Scientist: The target is a bacterial dihydrofolate reductase: MPEVVIIAAVAKNRVIGKDNQLIWNIPEDMAHFKALTAGHTVIMGRKTWESLPPRFRPLPGRRNIVISRQAEYPVPGAELADSLDHALTLAASTATVFIIGGEQIYRQAMPLADRLEITEVDLEPEGDAWFPEIHAIDWQIAQKNTPSSQSGTGFSFLSYRRQR

The starting design is an 80-residue minibinder: MKYSRKTKRELRRLLEEIREELDRTKSMDKALELLNKMIKNLSDSEVAAALILFNWVSFAEDPEEFREAIEEYEEWVDEQ

Structure prediction before any mutation:
Amino acid sequence: MPEVVIIAAVAKNRVIGKDNQLIWNIPEDMAHFKALTAGHTVIMGRKTWESLPPRFRPLPGRRNIVISRQAEYPVPGAELADSLDHALTLAASTATVFIIGGEQIYRQAMPLADRLEITEVDLEPEGDAWFPEIHAIDWQIAQKNTPSSQSGTGFSFLSYRRQR
Amino acid sequence: MKYSRKTKRELRRLLEEIREELDRTKSMDKALELLNKMIKNLSDSEVAAALILFNWVSFAEDPEEFREAIEEYEEWVDEQ
């Protein structure tokens, strides 16, 4: 079984997006995402796949697995799975997989995840997609890092480990 | 989602500024810094489209990829 890591940028009100798009511009978070996922398998839902820029779909240097209920949904350069369990089976020989969204995939992955890599964004924006609640009884913060923000939007990188 | 003619015009102005900064400095970081500054001054109708640009160029690993992402974004905007 691979280590299952959820990676997400989450606002204070748990919003993660609106109209299938990012709602903040934090260069440090983009760099963090790229650094953590480079060379690894990334698993995403169809809407997240469709939100990727055409030039970066699939995400380069990463094995891309896309979850869709549509049989034969085209994912040039990526692998199609019909469920999260199917995606994890495809990645069975991989040491680590990163779950990169969206809302439904995060919700399904939360019970299976070994680790959370959360960027907590100091905003409470309007949105139409949310990250599932992180219950303190289930999750312990193992590391917190609060870098200076170039853009002026505050944020922290939080690593969570599942409580036993 | 379709963009108004006014929005497309403002986005093209933004793209020209970003392209010029990249060409002058040869630095993706400086081009992104300029983009972030310009986003702060956009109307609400323009901000969402500009954040898509930020997302598209942030995946680039070098200035050539950054420039190509700008070009693809511009074509995408024209189709909206």

Where do they meet?

Colleague: The binder's third helix lies along the target's Q21–N25 loop, the helix bearing P27, M30 and K34, and the loop around P53–F56. Its second helix reaches target N25, and its fourth meets target R55. All structures and binding effects here are computed by a model, with nothing measured.

Scientist: What does F59→A in the binder's third helix do?

Colleague: It scores far below the start, which remains the running best. Binder F59 nestles against the target's M30, P53, F56 and L59, whereas the alanine design has no reliable placement. A methyl group is probably too small for that hydrophobic patch.

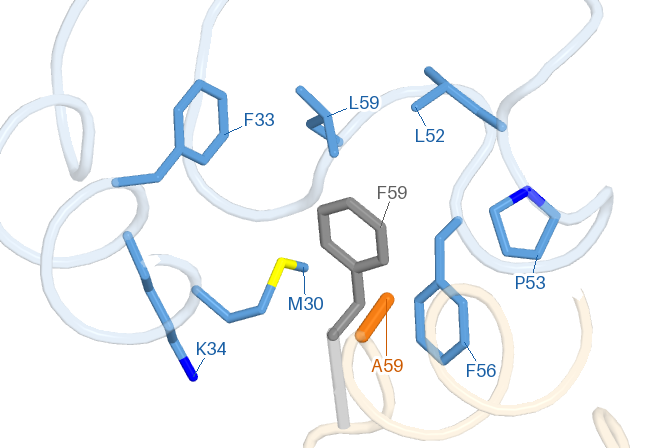
F59→A near target M30, P53, F56 and L59, with the old side chain gray, the new one orange and target residues blue. Dashes in these pictures mark polar contacts in a single prediction; the text counts only contacts that most of the models share.

Scientist: And A69→Y, in the fourth helix?

Colleague: The modelled interaction gets much weaker. Binder A69 only grazes target R55 and F56, and with tyrosine the complex becomes uncertain. There may be no room for a ring.

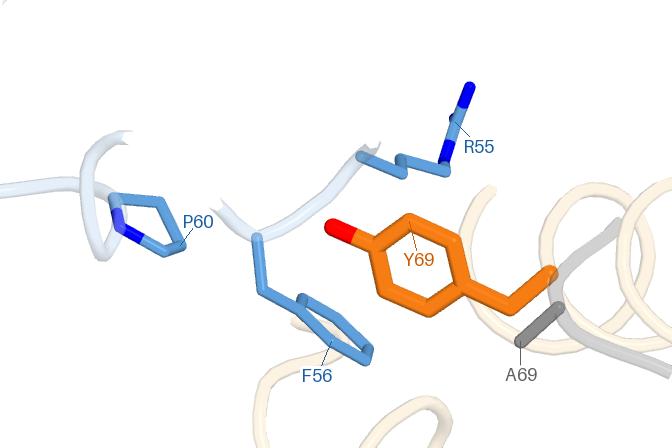
A69→Y beside target R55, F56 and P60.

Scientist: What about A69→P?

Colleague: That also scores far below the start, with no dependable binding arrangement. Proline lacks the backbone NH a helix needs, so it plausibly distorts the helix facing target R55.

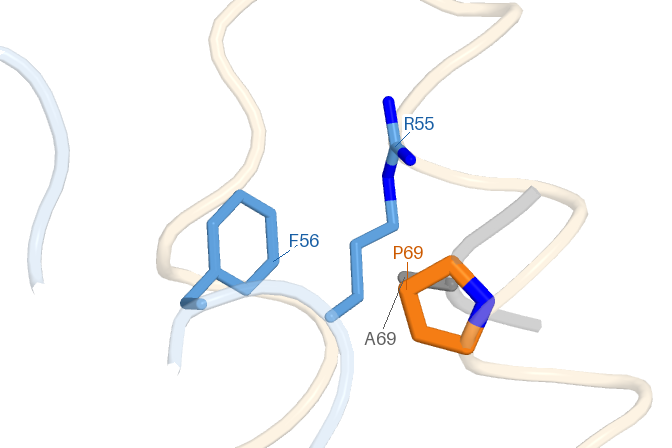
A69→P beside target R55 and F56.

Scientist: Suppose I39→T, E68→I and E72→R come together?

Colleague: The design falls far below the start and cannot be docked with confidence. Binder I39 merely brushes target N25, but both glutamates form salt bridges with target R55. Removing them and putting a positive charge nearby could be costly, though no substitution is isolated.

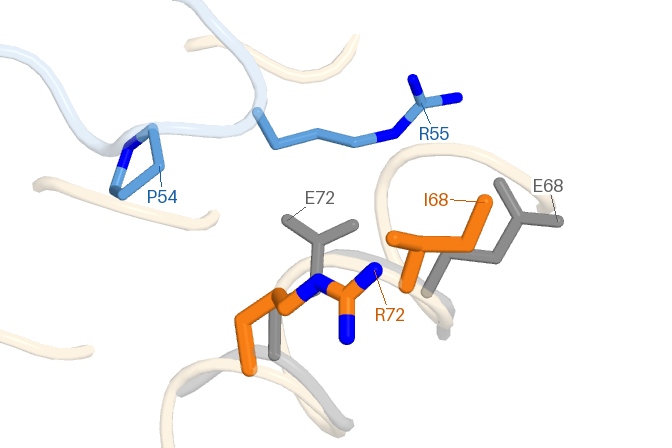
E68→I and E72→R near target P54 and R55.

Scientist: How about F54→A, E68→N and A69→E?

Colleague: The modelled interaction is much weaker, and the binder's position is unresolved. The design removes a ring lying against target N25, I26, P27 and M30, removes an acid paired with R55, and puts a larger, charged residue at binder position 69. Any of these might matter.

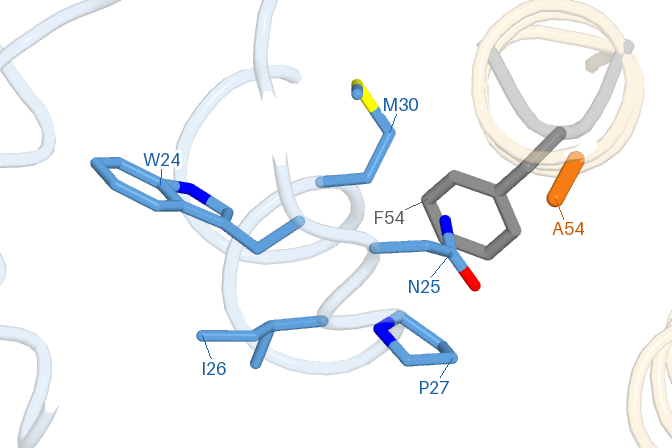
F54→A near target W24, N25, I26, P27 and M30.

Scientist: What happens with I52→V?

Colleague: It scores about level with the start, which stays the running best. Both side chains rest against target Q21, so isoleucine's extra carbon seems to add little.

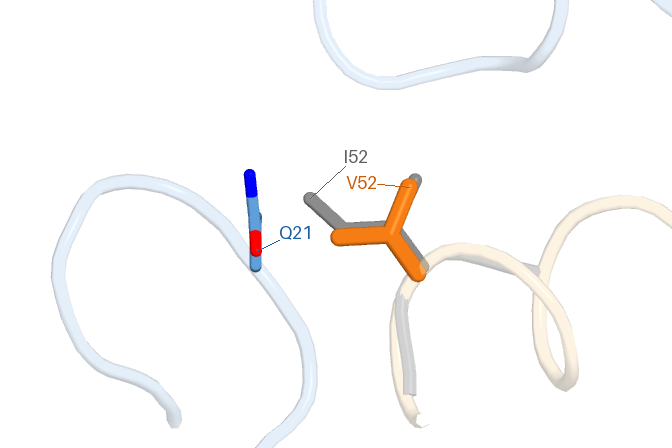
I52→V beside target Q21.

Scientist: And N36→S, L51→P and E68→W?

Colleague: Together they score far below the start, without a trustworthy complex. Originally, binder N36 hydrogen-bonds to target N25, L51 lies against I23, W24 and N25, and E68 pairs with R55. Proline in the third helix is a reasonable suspect, but the effects cannot be separated.

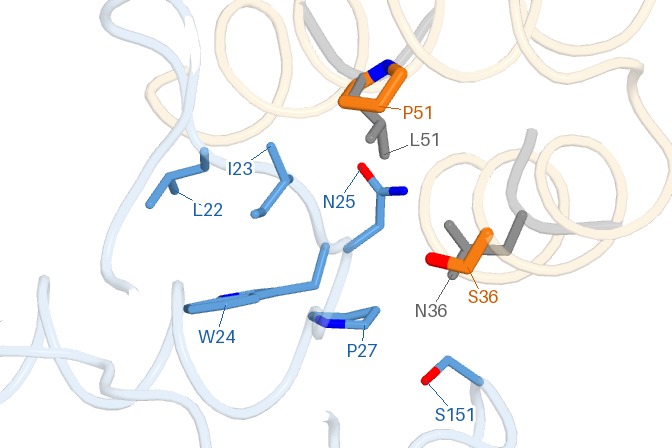
L51→P and N36→S near target L22–N25, P27 and S151.

Scientist: What of I52→V with A69→G and E72→W?

Colleague: The modelled interaction weakens sharply, and no convincing placement emerges. Valine alone makes little difference, which points toward the other two. Glycine can loosen a helix, and tryptophan cannot reproduce binder E72's salt bridge to target R55.

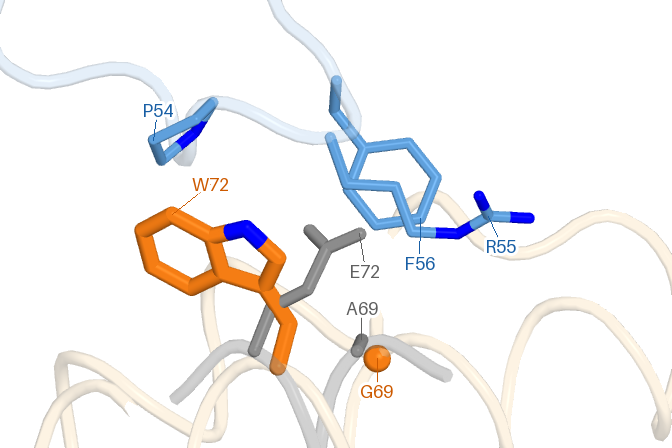
E72→W and A69→G near target P54, R55 and F56.

Scientist: What does F54→A do alone?

Colleague: It scores far above the start and becomes the running best. Alanine gives up the ring's contacts with target I26, P27 and M30, but still touches N25 and adds a backbone hydrogen bond to it. Binder N55 gains hydrogen bonds to N25 and the W24 backbone, and binder L32 meets P27, although binder L51 loses N25.

The ring probably keeps the helix from settling against this loop. The earlier combination containing F54→A therefore seems to suffer from E68→N, A69→E or both.

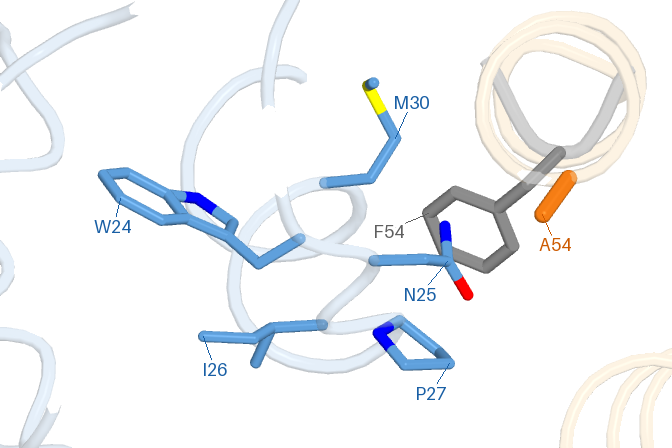
F54→A alone, near target W24, N25, I26, P27 and M30.

Scientist: With A54 in place, what about I52→L, E68→K and E72→R?

Colleague: That scores far below the running best, and the docking is unreliable. Besides altering the contact with target Q21, it turns both acidic partners of target R55 positive. Repulsion is a likely explanation, though untested separately.

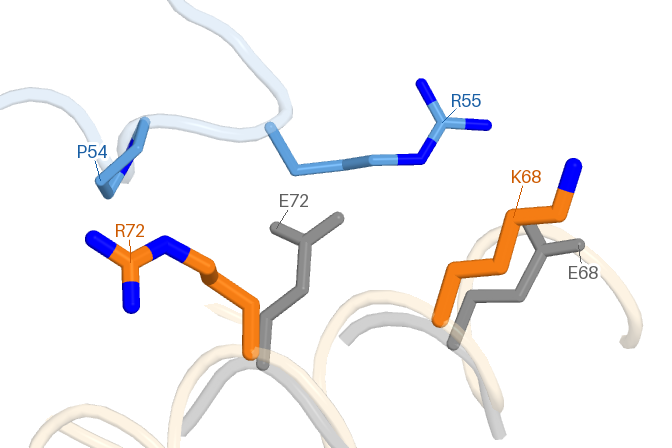
E72→R and E68→K near target P54 and R55.

Scientist: And E68→L?

Colleague: The modelled interaction gets stronger, making this the running best. Leucine still lies against target R55 but forms no salt bridge, and binder E72 loses a hydrogen bond to the R55 backbone. Those losses do not explain the gain. Perhaps leucine suits arginine's hydrocarbon stretch while E72 supplies the opposite charge.

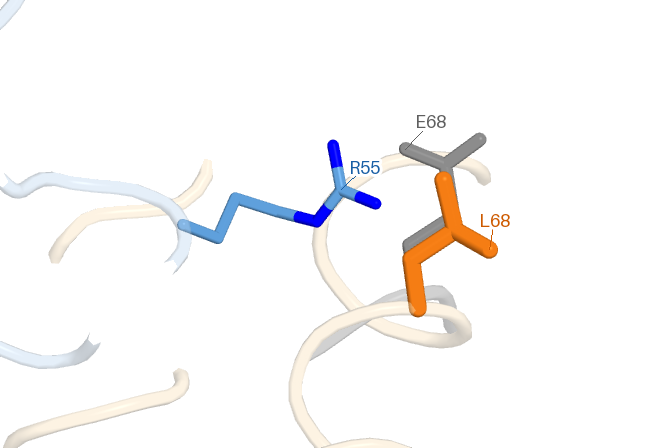
E68→L beside target R55.

Scientist: How do F59→L, A69→S and E72→D fare on top of that?

Colleague: They score above the running best, and all three are carried forward. Leucine keeps target M30, P53 and F56, but loses phenylalanine's contact with target L59 and the backbone hydrogen bond to K34. Serine grazes R55 and F56 as alanine does. Aspartate no longer lies against R55 but preserves the salt bridge.

In the binder's second helix, D29 gains a backbone hydrogen bond with target Q150, and N36 meets target S151. The binder may sit a little differently, but no single substitution can take the credit.

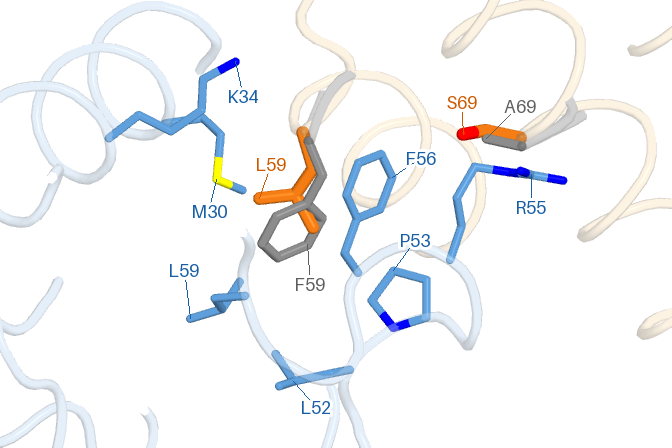
F59→L and A69→S near target M30, P53, R55, F56 and L59.

Scientist: What comes of K37→E, N55→L and W56→Y?

Colleague: The design scores far below the running best. Binder position 37 has no lasting target contact either way. Leucine cannot make N55's hydrogen bonds to target W24 and N25, and touches P53 instead of L22 and N25. Tyrosine keeps target P53 but loses P54. Binder L51 regains N25, while several second-helix contacts with target Q150 and S151 disappear. Either third-helix substitution could account for the drop.

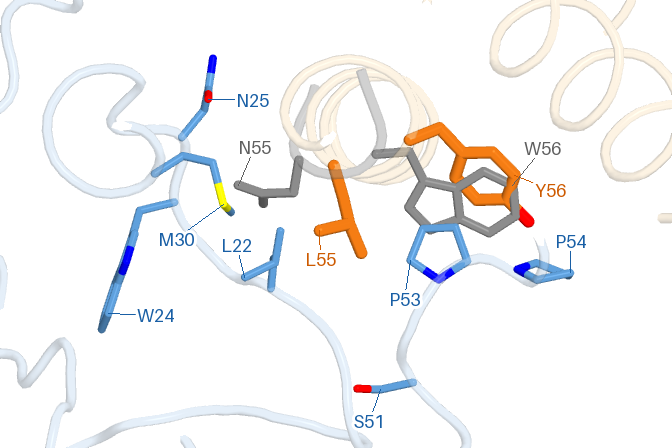
N55→L and W56→Y near target L22, W24, N25, P53 and P54.

Scientist: And N36→D, L51→T and N55→S?

Colleague: The modelled interaction becomes much weaker. Aspartate keeps the hydrogen bond to target N25, and threonine still touches I23 and W24. Serine, however, loses N55's hydrogen bonds and only skims target L22 and M30. Binder D72 gains packing against R55, but A54's bond to N25, L32's contact with P27 and D29's bond to Q150 all go. Serine may be too short to anchor the loop, though its partners could contribute.

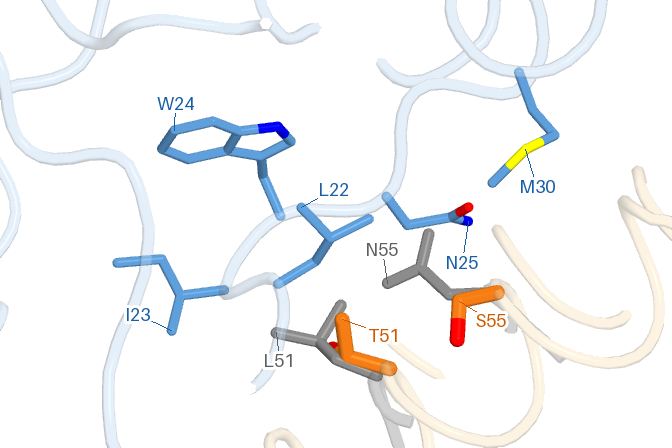
L51→T and N55→S near target L22–N25 and M30.

Scientist: What does W56→Y do by itself?

Colleague: It lands far below the running best. Tryptophan covers target P53 and P54, while tyrosine reaches only P53. Binder N36 also loses target S151, and A54 loses its hydrogen bond to N25. The broader ring probably steadies the whole helix. This substitution could suffice to explain the earlier drop with K37→E and N55→L, leaving their effects unknown.

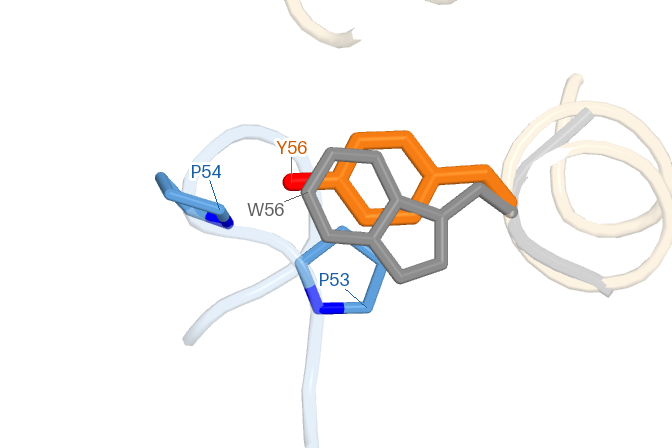
W56→Y beside target P53 and P54.

Scientist: Which design comes out best overall?

Colleague: The one carrying F54→A, F59→L, E68→L, A69→S and E72→D. It scores far above the start, with a confidently predicted interface: MKYSRKTKRELRRLLEEIREELDRTKSMDKALELLNKMIKNLSDSEVAAALILANWVSLAEDPEEFRLSIEDYEEWVDEQ

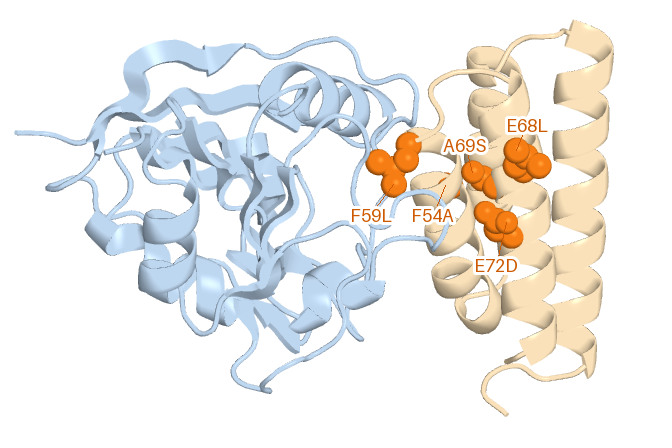
The final complex, with the target pale blue, the binder pale orange and side chains that differ from the start as orange spheres.

Scientist: So what does this target want from a binder?

Colleague: In the third helix, the predictions favor a small residue at 54, with N55 hydrogen-bonding to target W24 and N25, though N55 is never changed alone. They favor tryptophan at 56 over the target's two prolines, and a substantial hydrophobic side chain, leucine or phenylalanine, at 59 against M30, P53 and F56. Binder position 52 accepts isoleucine or valine.

Around target R55, they favor leucine at binder position 68, an acid at 72, and alanine or serine at 69. Binder N36 and L51 add contacts along the I23–N25 loop, and the second helix reaches Q150 and S151.

They disfavor phenylalanine at 54, tyrosine at 56, alanine at 59, and tyrosine or proline at 69. Positive charges facing R55 and proline at 51 also look risky, although that evidence comes only from combined substitutions.